# Reading a nanobody interface on ribosomal protein bS6

The binder covers one face of the β-sheet of bS6, a protein of the bacterial small ribosomal subunit. This surface combines exposed hydrophobic side chains with acidic and basic ones, and a loop runs along one side.

Target: MRKYEGMIIIDPKLEEEKIKEKIEDVKKIIEKKGKIEKIDEWGKRQLAYPIKKREEGYYLVIEFEADGSVIQDLRKHMDIGTDYLRYMFIRR

Starting nanobody (VHH): DVQLQASGGGSVQAGGSLRLSCVASQNISGLEYVGWYRQVPGSQRERVALILDGHPAYAGSVEGRFTISRDNAKNSIYLQMNNLKPEDSAVYYCRAADDDEYWGQGTQVTVSS

The predicted pose of the binder on its target:
Amino acid sequence: MRKYEGMIIIDPKLEEEKIKEKIEDVKKIIEKKGKIEKIDEWGKRQLAYPIKKREEGYYLVIEFEADGSVIQDLRKHMDIGTDYLRYMFIRR
Amino acid sequence: DVQLQASGGGSVQAGGSLRLSCVASQNISGLEYVGWYRQVPGSQRERVALILDGHPAYAGSVEGRFTISRDNAKNSIYLQMNNLKPEDSAVYYCRAADDDEYWGQGTQVTVSS
Repeated sequence: MRKYEGMIIIDPKLEEEKIKEKIEDVKKIIEKKGKIEKIDEWGKRQLAYPIKKREEGYYLVIEFEADGSVIQDLRKHMDIGTDYLRYMFIRR
Repeated sequence: DVQLQASGGGSVQAGGSLRLSCVASQNISGLEYVGWYRQVPGSQRERVALILDGHPAYAGSVEGRFTISRDNAKNSIYLQMNNLKPEDSAVYYCRAADDDEYWGQGTQVTVSS
């Protein structure tokens, strides 16, 4: 079990209900084999340049404990489709 | 490991400004992430500003008042803090990406009403 920080940018053009669903997906993946320490929705922010033709992003900032397998599961989930614009996980 | 040293803190009246600096021990120009964090004794550390892949973003409590920037030539990151409030009082720390369990010494910001 390692401590991680996550920065996730969700497509801001999704309906608010869908954005909440994407956040819940992240939480469920972590909670299978890890533990969320803190989760903050920073919300919509301007981007310095477009990502996938979006000029804004919905920022989610999260701190959690997990094995590396959870990190791989998160990446697999977020690489499917276009609902997640950008993400990064760093070990603490 | 990249070691970062924050400086520029001090005491200021509410409404005032401070500029924090953070100098890295190694070249950080290729790192995708830099961030500023703060901690009040007895509380968990909170992330207040970041640059990810060149995109700055801020926690709601500081958006519009704080500005993060980096100067790769000087191996430094900065936090310009305007319109400071007493609730901004904390020890401020900086990080640039990757696995660093040591936070180093932060810089104290004290805002009096």

All structures here are computed, and the effect of each change is inferred from how a predictive model rates the interface, not measured. Numbering is sequential along each chain, without an antibody scheme. Every change is to the nanobody, and each variant is compared with its parent, the best design up to that point.

## 1. Y33→R

Y33 in CDR1 lies against target M7, M88 and I90. Can arginine take its place?

Prediction: Computed binding goes down sharply, and the model cannot place the binder reliably. A charged group probably makes a poor substitute for an aromatic ring on this hydrophobic patch.

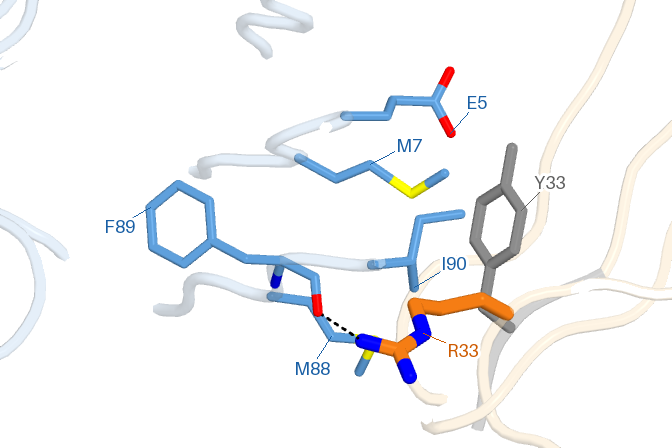
Y33→R beside target M7, M88 and I90, with the old side chain gray, the new one orange and target residues blue. Dashes in these pictures mark polar contacts in a single prediction; the text counts only contacts that most of the models share.

## 2. H55→I

H55 in CDR2 rests against target L47, A48, Y49 and I51, hydrogen bonding to Y49 and the A48 backbone. How does isoleucine fare in this loop?

Prediction: Predicted binding is much weaker. I55 still meets target L47, Y49 and I51, but its side chain cannot hydrogen bond. Hydrophobic contact alone seems insufficient here.

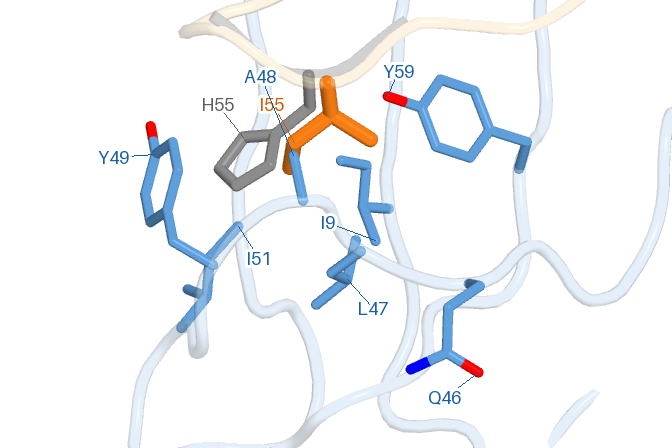
H55→I with target L47, A48, Y49 and I51.

## 3. L50→D/D98→N

L50 in CDR2 leans on target W42, while D98 in CDR3 only grazes target I90 and R91. What follows from changing both?

Prediction: A large predicted loss, with no dependable model of the complex. Putting a charge against the tryptophan is the likelier cause, although neither change is tested alone.

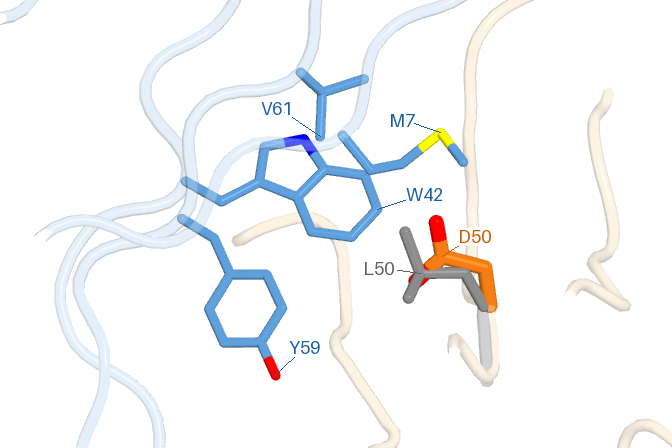
L50→D, overlaid on the parent's pose, near target M7, W42, Y59 and V61.

## 4. Y58→I

Y58 in CDR2 hydrogen bonds to target R45 through its own backbone. Does the side chain matter?

Prediction: Computed binding is essentially unchanged, and the parent stays. I58 makes the same backbone bond, which may explain why the ring is dispensable.

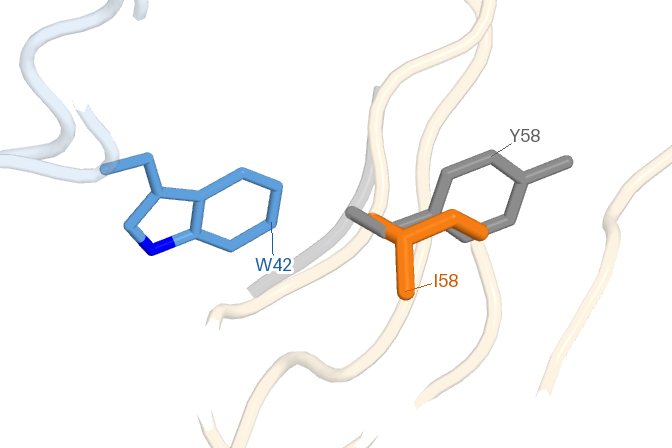
Y58→I near target W42.

## 5. P56→V

P56 in CDR2 brushes target Q46, A48 and Y59. What does valine do here?

Prediction: The change is predicted to impair binding severely. V56 makes similarly faint contacts, so these explain little. Proline restricts the backbone and may hold CDR2 in a useful shape.

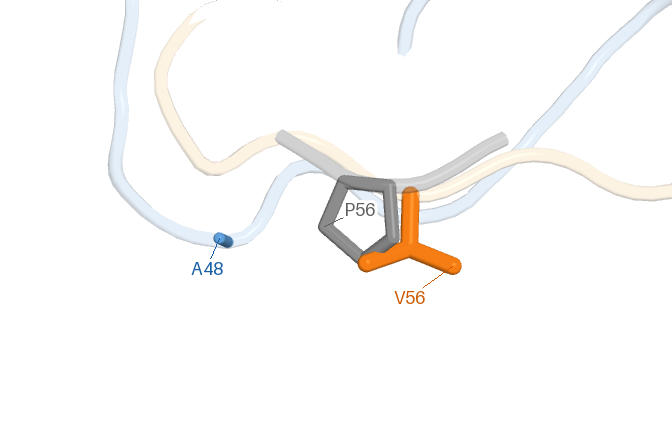
P56→V beside target A48.

## 6. D98→A

D98 has only glancing contact with target I90 and R91. What if it becomes a small, neutral residue?

Prediction: Predicted binding holds about level, and the parent is kept. A98 just reaches target M88 and I90. The aspartate apparently contributes little, which adds to the suspicion of L50→D in variant 3.

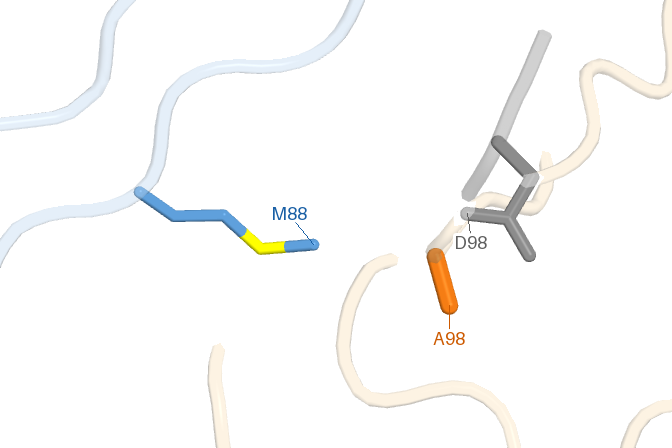
D98→A near target M88, with the parent overlaid on the new pose.

## 7. H55→L

H55 both touches and hydrogen bonds to the target loop around A48 and Y49. Does leucine, branched farther from the backbone, behave differently from isoleucine?

Prediction: Computed binding again falls steeply. L55 only skims target I9, L47, I51 and Y59. Binder R47 gains salt bridges to target D40 and E63, but these apparently cannot make up for the lost hold on the loop.

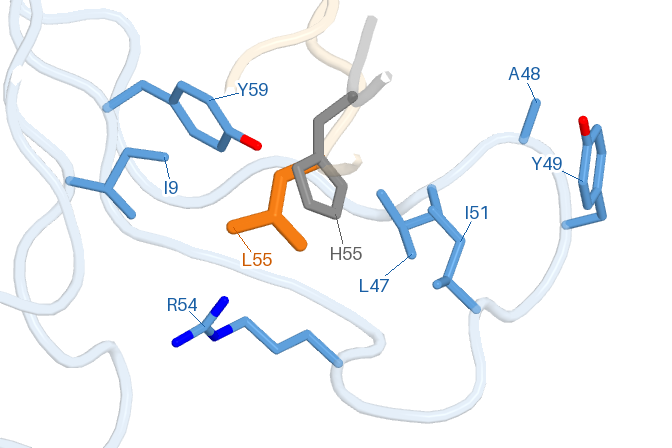
H55→L among target I9, L47, A48, Y49, I51 and Y59.

## 8. E32→V/H55→Y

E32 in CDR1 forms a salt bridge with target R86 and touches M88, while H55 bonds to the target loop. How do valine and tyrosine fare together?

Prediction: Predicted binding is far weaker, and the binder's placement is uncertain. Tyrosine may be too bulky for the loop, but its effect cannot be separated from that of E32→V.

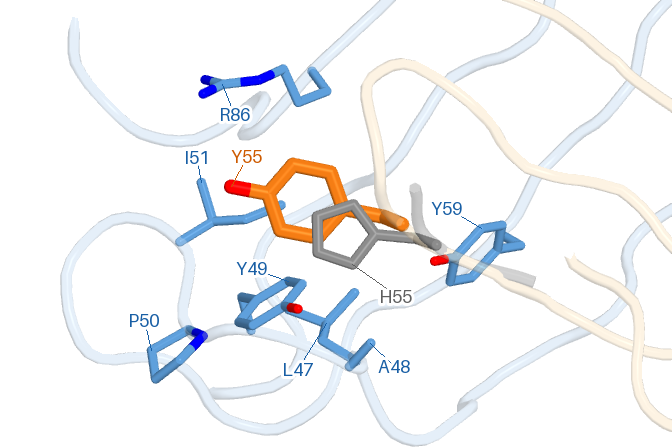
H55→Y with target L47, A48, Y49, P50 and I51.

## 9. P56→R

P56 sits lightly against target Q46, A48 and Y59. Can a long, charged side chain serve here?

Prediction: The predicted loss is large. R56 finds no consistent partner, and the binder moves, drawing its L52 away from target R86 and M88. As with valine, losing proline's backbone constraint is a plausible cause.

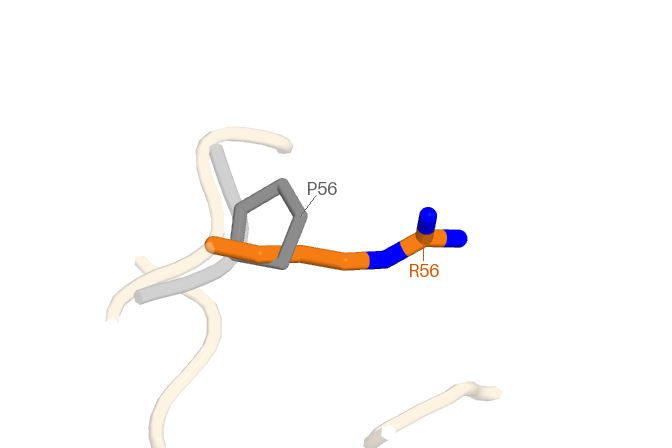
P56→R, with the parent overlaid on the new pose and no target residue close enough to draw.

## 10. L52→F

L52 in CDR2 contacts target R86 and M88. What does an aromatic ring do at this position?

Prediction: Computed binding goes up, and this variant becomes the parent. F52 reaches target M7, I9, W42, Y59 and M88, probably covering the hydrophobic sheet more fully than leucine.

The binder also resettles, losing the salt bridge from its D53 to target R86. Its E32, Y33 and Q44 gain hydrogen bonds to target Y49, E5 and K3, respectively. Those bonds also appear in variant 9, so the ring is the more convincing explanation.

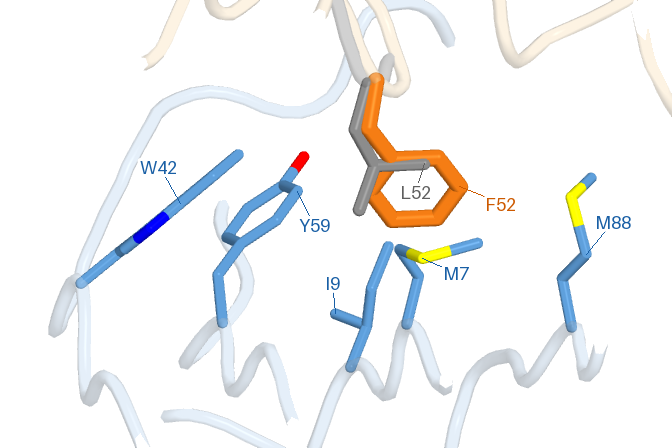
L52→F among target M7, I9, W42, Y59 and M88, with the parent overlaid on the new pose.

## 11. H55→L

In the F52 parent, H55 lies against target W42, R45 and Y59 and hydrogen bonds to the Q46 backbone. Does leucine suit this setting?

Prediction: The change is predicted to impair binding greatly. The binder reorients, L55 meets target L47, Y49 and I51, and binder E32 loses its bonds to target Y49 and R86. In either parent, position 55 seems to need a hydrogen-bonding group.

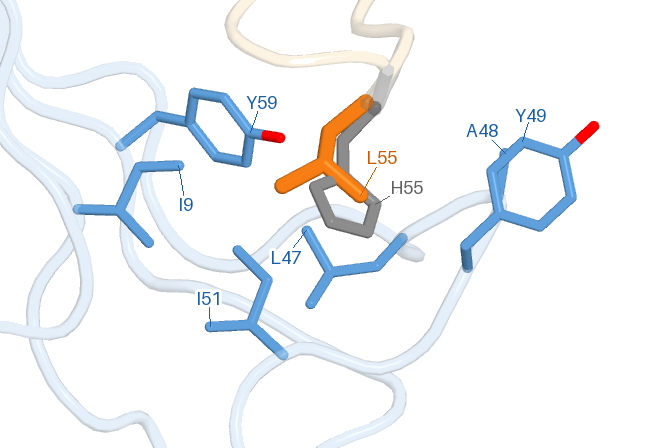
H55→L near target L47, Y49, I51 and Y59, with the parent overlaid on the new pose.

## 12. R95→G

R95 in CDR3 lies along target I90 and hydrogen bonds to the R91 backbone. What happens without its side chain?

Prediction: Predicted binding is weaker. G95 retains only a trace of contact with target I90, and the hydrogen bond is gone. Glycine may also loosen the base of CDR3.

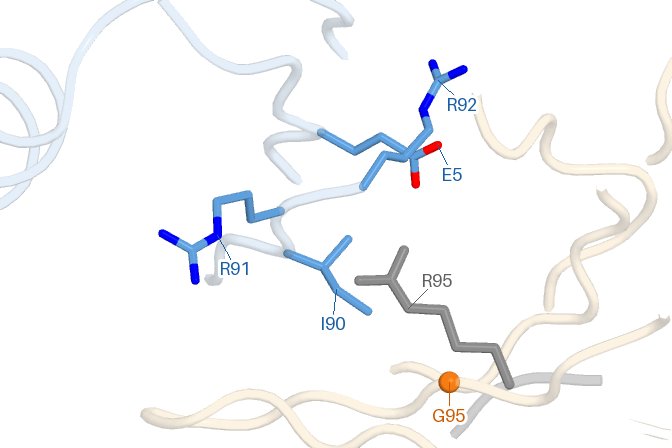
R95→G near target E5, I90, R91 and R92.

## 13. A97→Q

A97 in CDR3 sits against target I90. How does a longer, polar residue fit?

Prediction: Computed binding drops a long way. Q97 keeps that contact and adds a hydrogen bond to the target F89 backbone, but binder R95 loses touch with target I90. The larger side chain may crowd its neighbours.

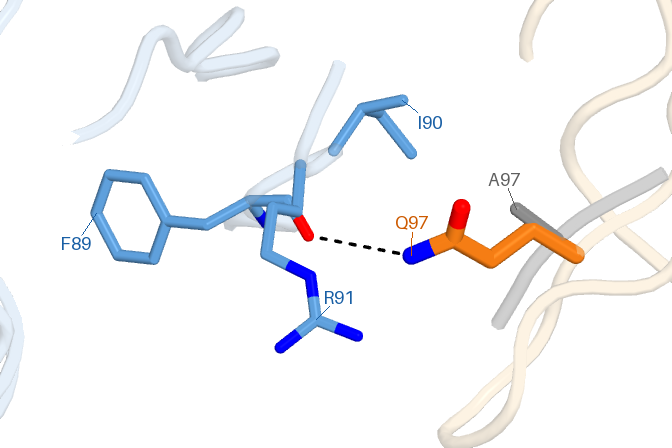
A97→Q beside target F89, I90 and R91.

## 14. D53→S/H55→L

D53 in CDR2 hydrogen bonds to target Y59 and the A48 backbone, and H55 to the target Q46 backbone. What comes of replacing both?

Prediction: A heavy predicted loss. S53 makes only faint contacts, and L55 touches target R45, Q46 and Y59 without hydrogen bonding. Since H55→L is very costly alone, the serine's own effect remains unknown.

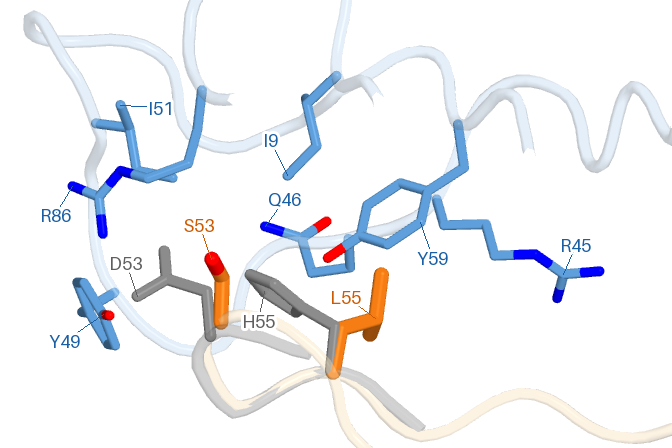
D53→S/H55→L near target R45, Q46, Y49, Y59 and R86, with the parent overlaid on the new pose.

## 15. R95→N/A97→R

R95 and A97 both contact target I90, and R95 also bonds to the R91 backbone. Can the arginine move along CDR3?

Prediction: Computed binding goes far down, and no trustworthy arrangement emerges. Shortening residue 95 and enlarging residue 97 are each costly in earlier variants, so both may contribute.

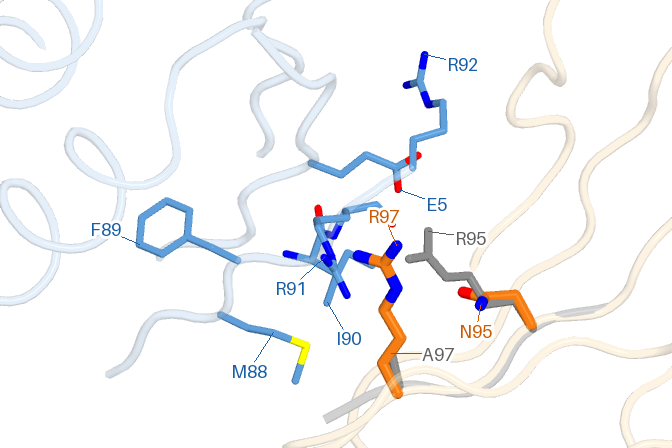
R95→N/A97→R, overlaid on the parent's pose, near target F89, I90, R91 and R92.

## 16. Y33→W/R95→Y

Y33 now hydrogen bonds to target E5 and covers M7, M88 and I90, while R95 holds target I90 and the R91 backbone. How do these aromatic replacements fare?

Prediction: Predicted binding is much weaker. The binder shifts, with W33 leaving target M88 for G6 and V61, and Y95 hydrogen bonding to target E5. The rings may force a poorer fit, but neither can be singled out.

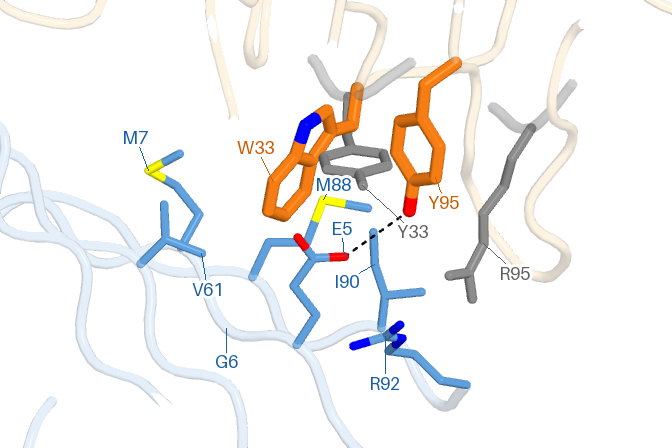
Y33→W/R95→Y with target E5, G6, M7, V61, M88 and I90.

## 17. H55→N/D100→R

H55 touches target W42, R45 and Y59 and bonds to the Q46 backbone, whereas D100 in CDR3 has no regular partner. What do an amide and a charge reversal bring?

Prediction: A predicted gain, and both changes carry forward. The binder settles differently, with N55 against target L47 and Y49 and hydrogen bonded to the A48 and Y49 backbones. Binder R47 gains a salt bridge to target D40, while R100 merely grazes target I90 and R91. A compact amide plausibly suits the loop's backbone, though the pairing prevents crediting either change alone.

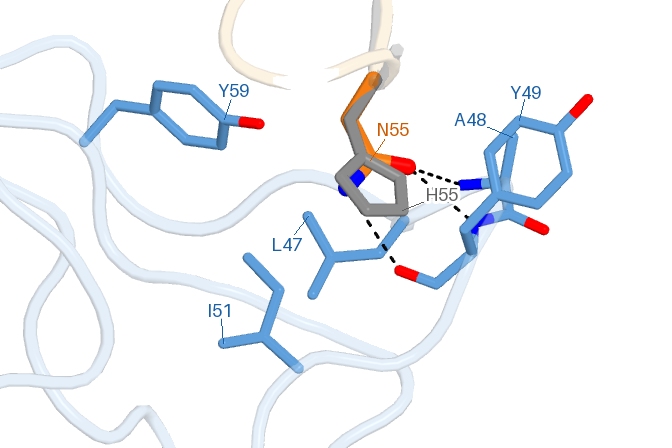
H55→N with target L47, A48, Y49 and I51, with the parent overlaid on the new pose.

## 18. E32→R

E32 forms a salt bridge with target R86 and touches M88. What does reversing its charge do?

Prediction: The change is predicted to improve binding and joins the parent. R32 gives up the salt bridge, keeps the contact with target M88 and hydrogen bonds to the Y87 backbone. That bond may be worth more than an exposed ion pair, especially as binder D53 pairs with target R86 in this model.

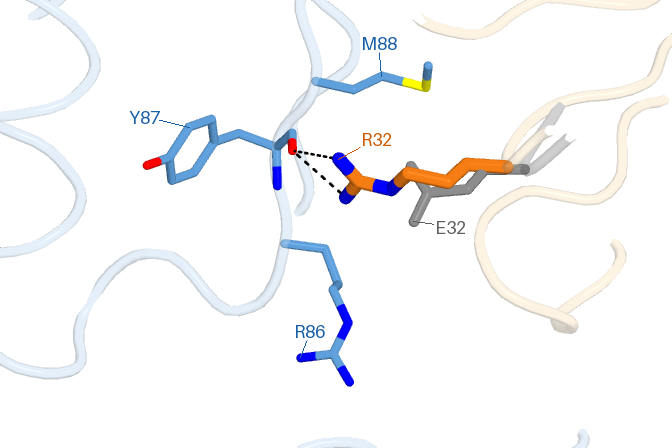
E32→R beside target R86, Y87 and M88.

## 19. A97→Q

A97 still rests against target I90. How does glutamine fare in the current parent?

Prediction: Computed binding goes down, and the parent is retained. Q97 touches target I90, but the backbone-to-backbone hydrogen bond between binder D99 and target R91 disappears. Once again, extra bulk seems to disturb nearby CDR3 contacts.

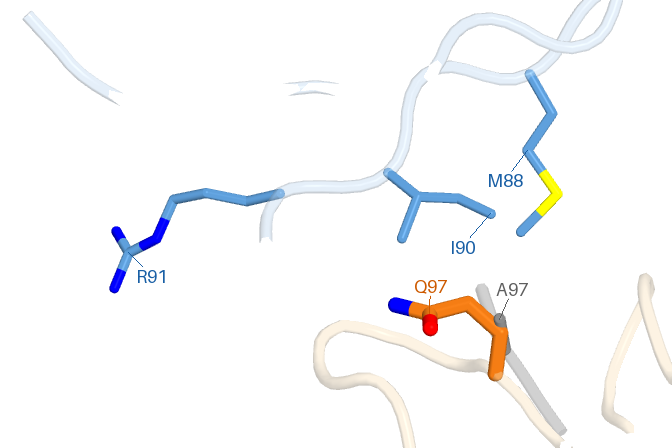
A97→Q near target M88, I90 and R91.

## The resulting design

The best design is variant 18, carrying E32→R/L52→F/H55→N/D100→R. Its predicted binding is far stronger than that of the starting nanobody, and its interface is modelled with confidence.

Final sequence: DVQLQASGGGSVQAGGSLRLSCVASQNISGLRYVGWYRQVPGSQRERVALIFDGNPAYAGSVEGRFTISRDNAKNSIYLQMNNLKPEDSAVYYCRAADDREYWGQGTQVTVSS

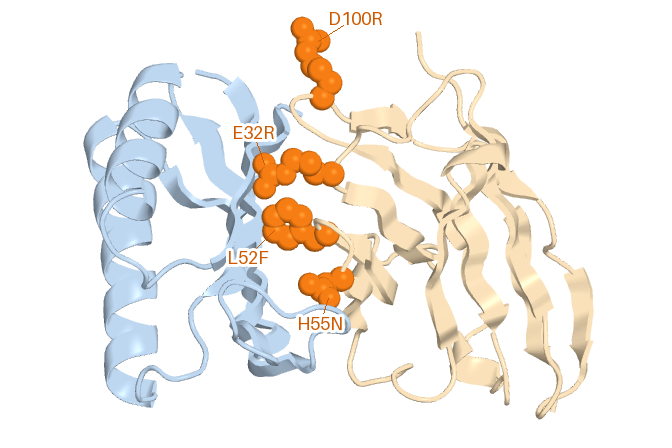
The whole final complex, with the target pale blue, the binder pale orange and side chains that differ from the start as orange spheres.

## What this target wants from a binder

The predictions favor hydrophobic cover for the sheet around target M7, I9, W42 and M88. In the binder, that means phenylalanine at 52, supported by Y33 and L50. Variants with a charge at 33 or 50 bring large predicted losses.

At the target's A48–Y49 loop, they favor a compact hydrogen-bonding residue at binder position 55, asparagine in the best design, followed by proline at 56. Avoid leucine or isoleucine at 55. Binder positions 58 and 98 tolerate isoleucine and alanine, respectively.

Around the hydrophobic centre, the models favor arginine at binder position 32, reaching the target Y87 backbone, and keeping R95. In the final model, binder R47 and R95 pair with target E5, R47 also with target D40, and binder D53 with target R86, though R47 is never varied. Binder R100 lies near the like charge of target R91, and its own value is unproven. Finally, the predictions favor keeping binder position 97 small against target I90, where even an added hydrogen bond does not pay for a larger side chain.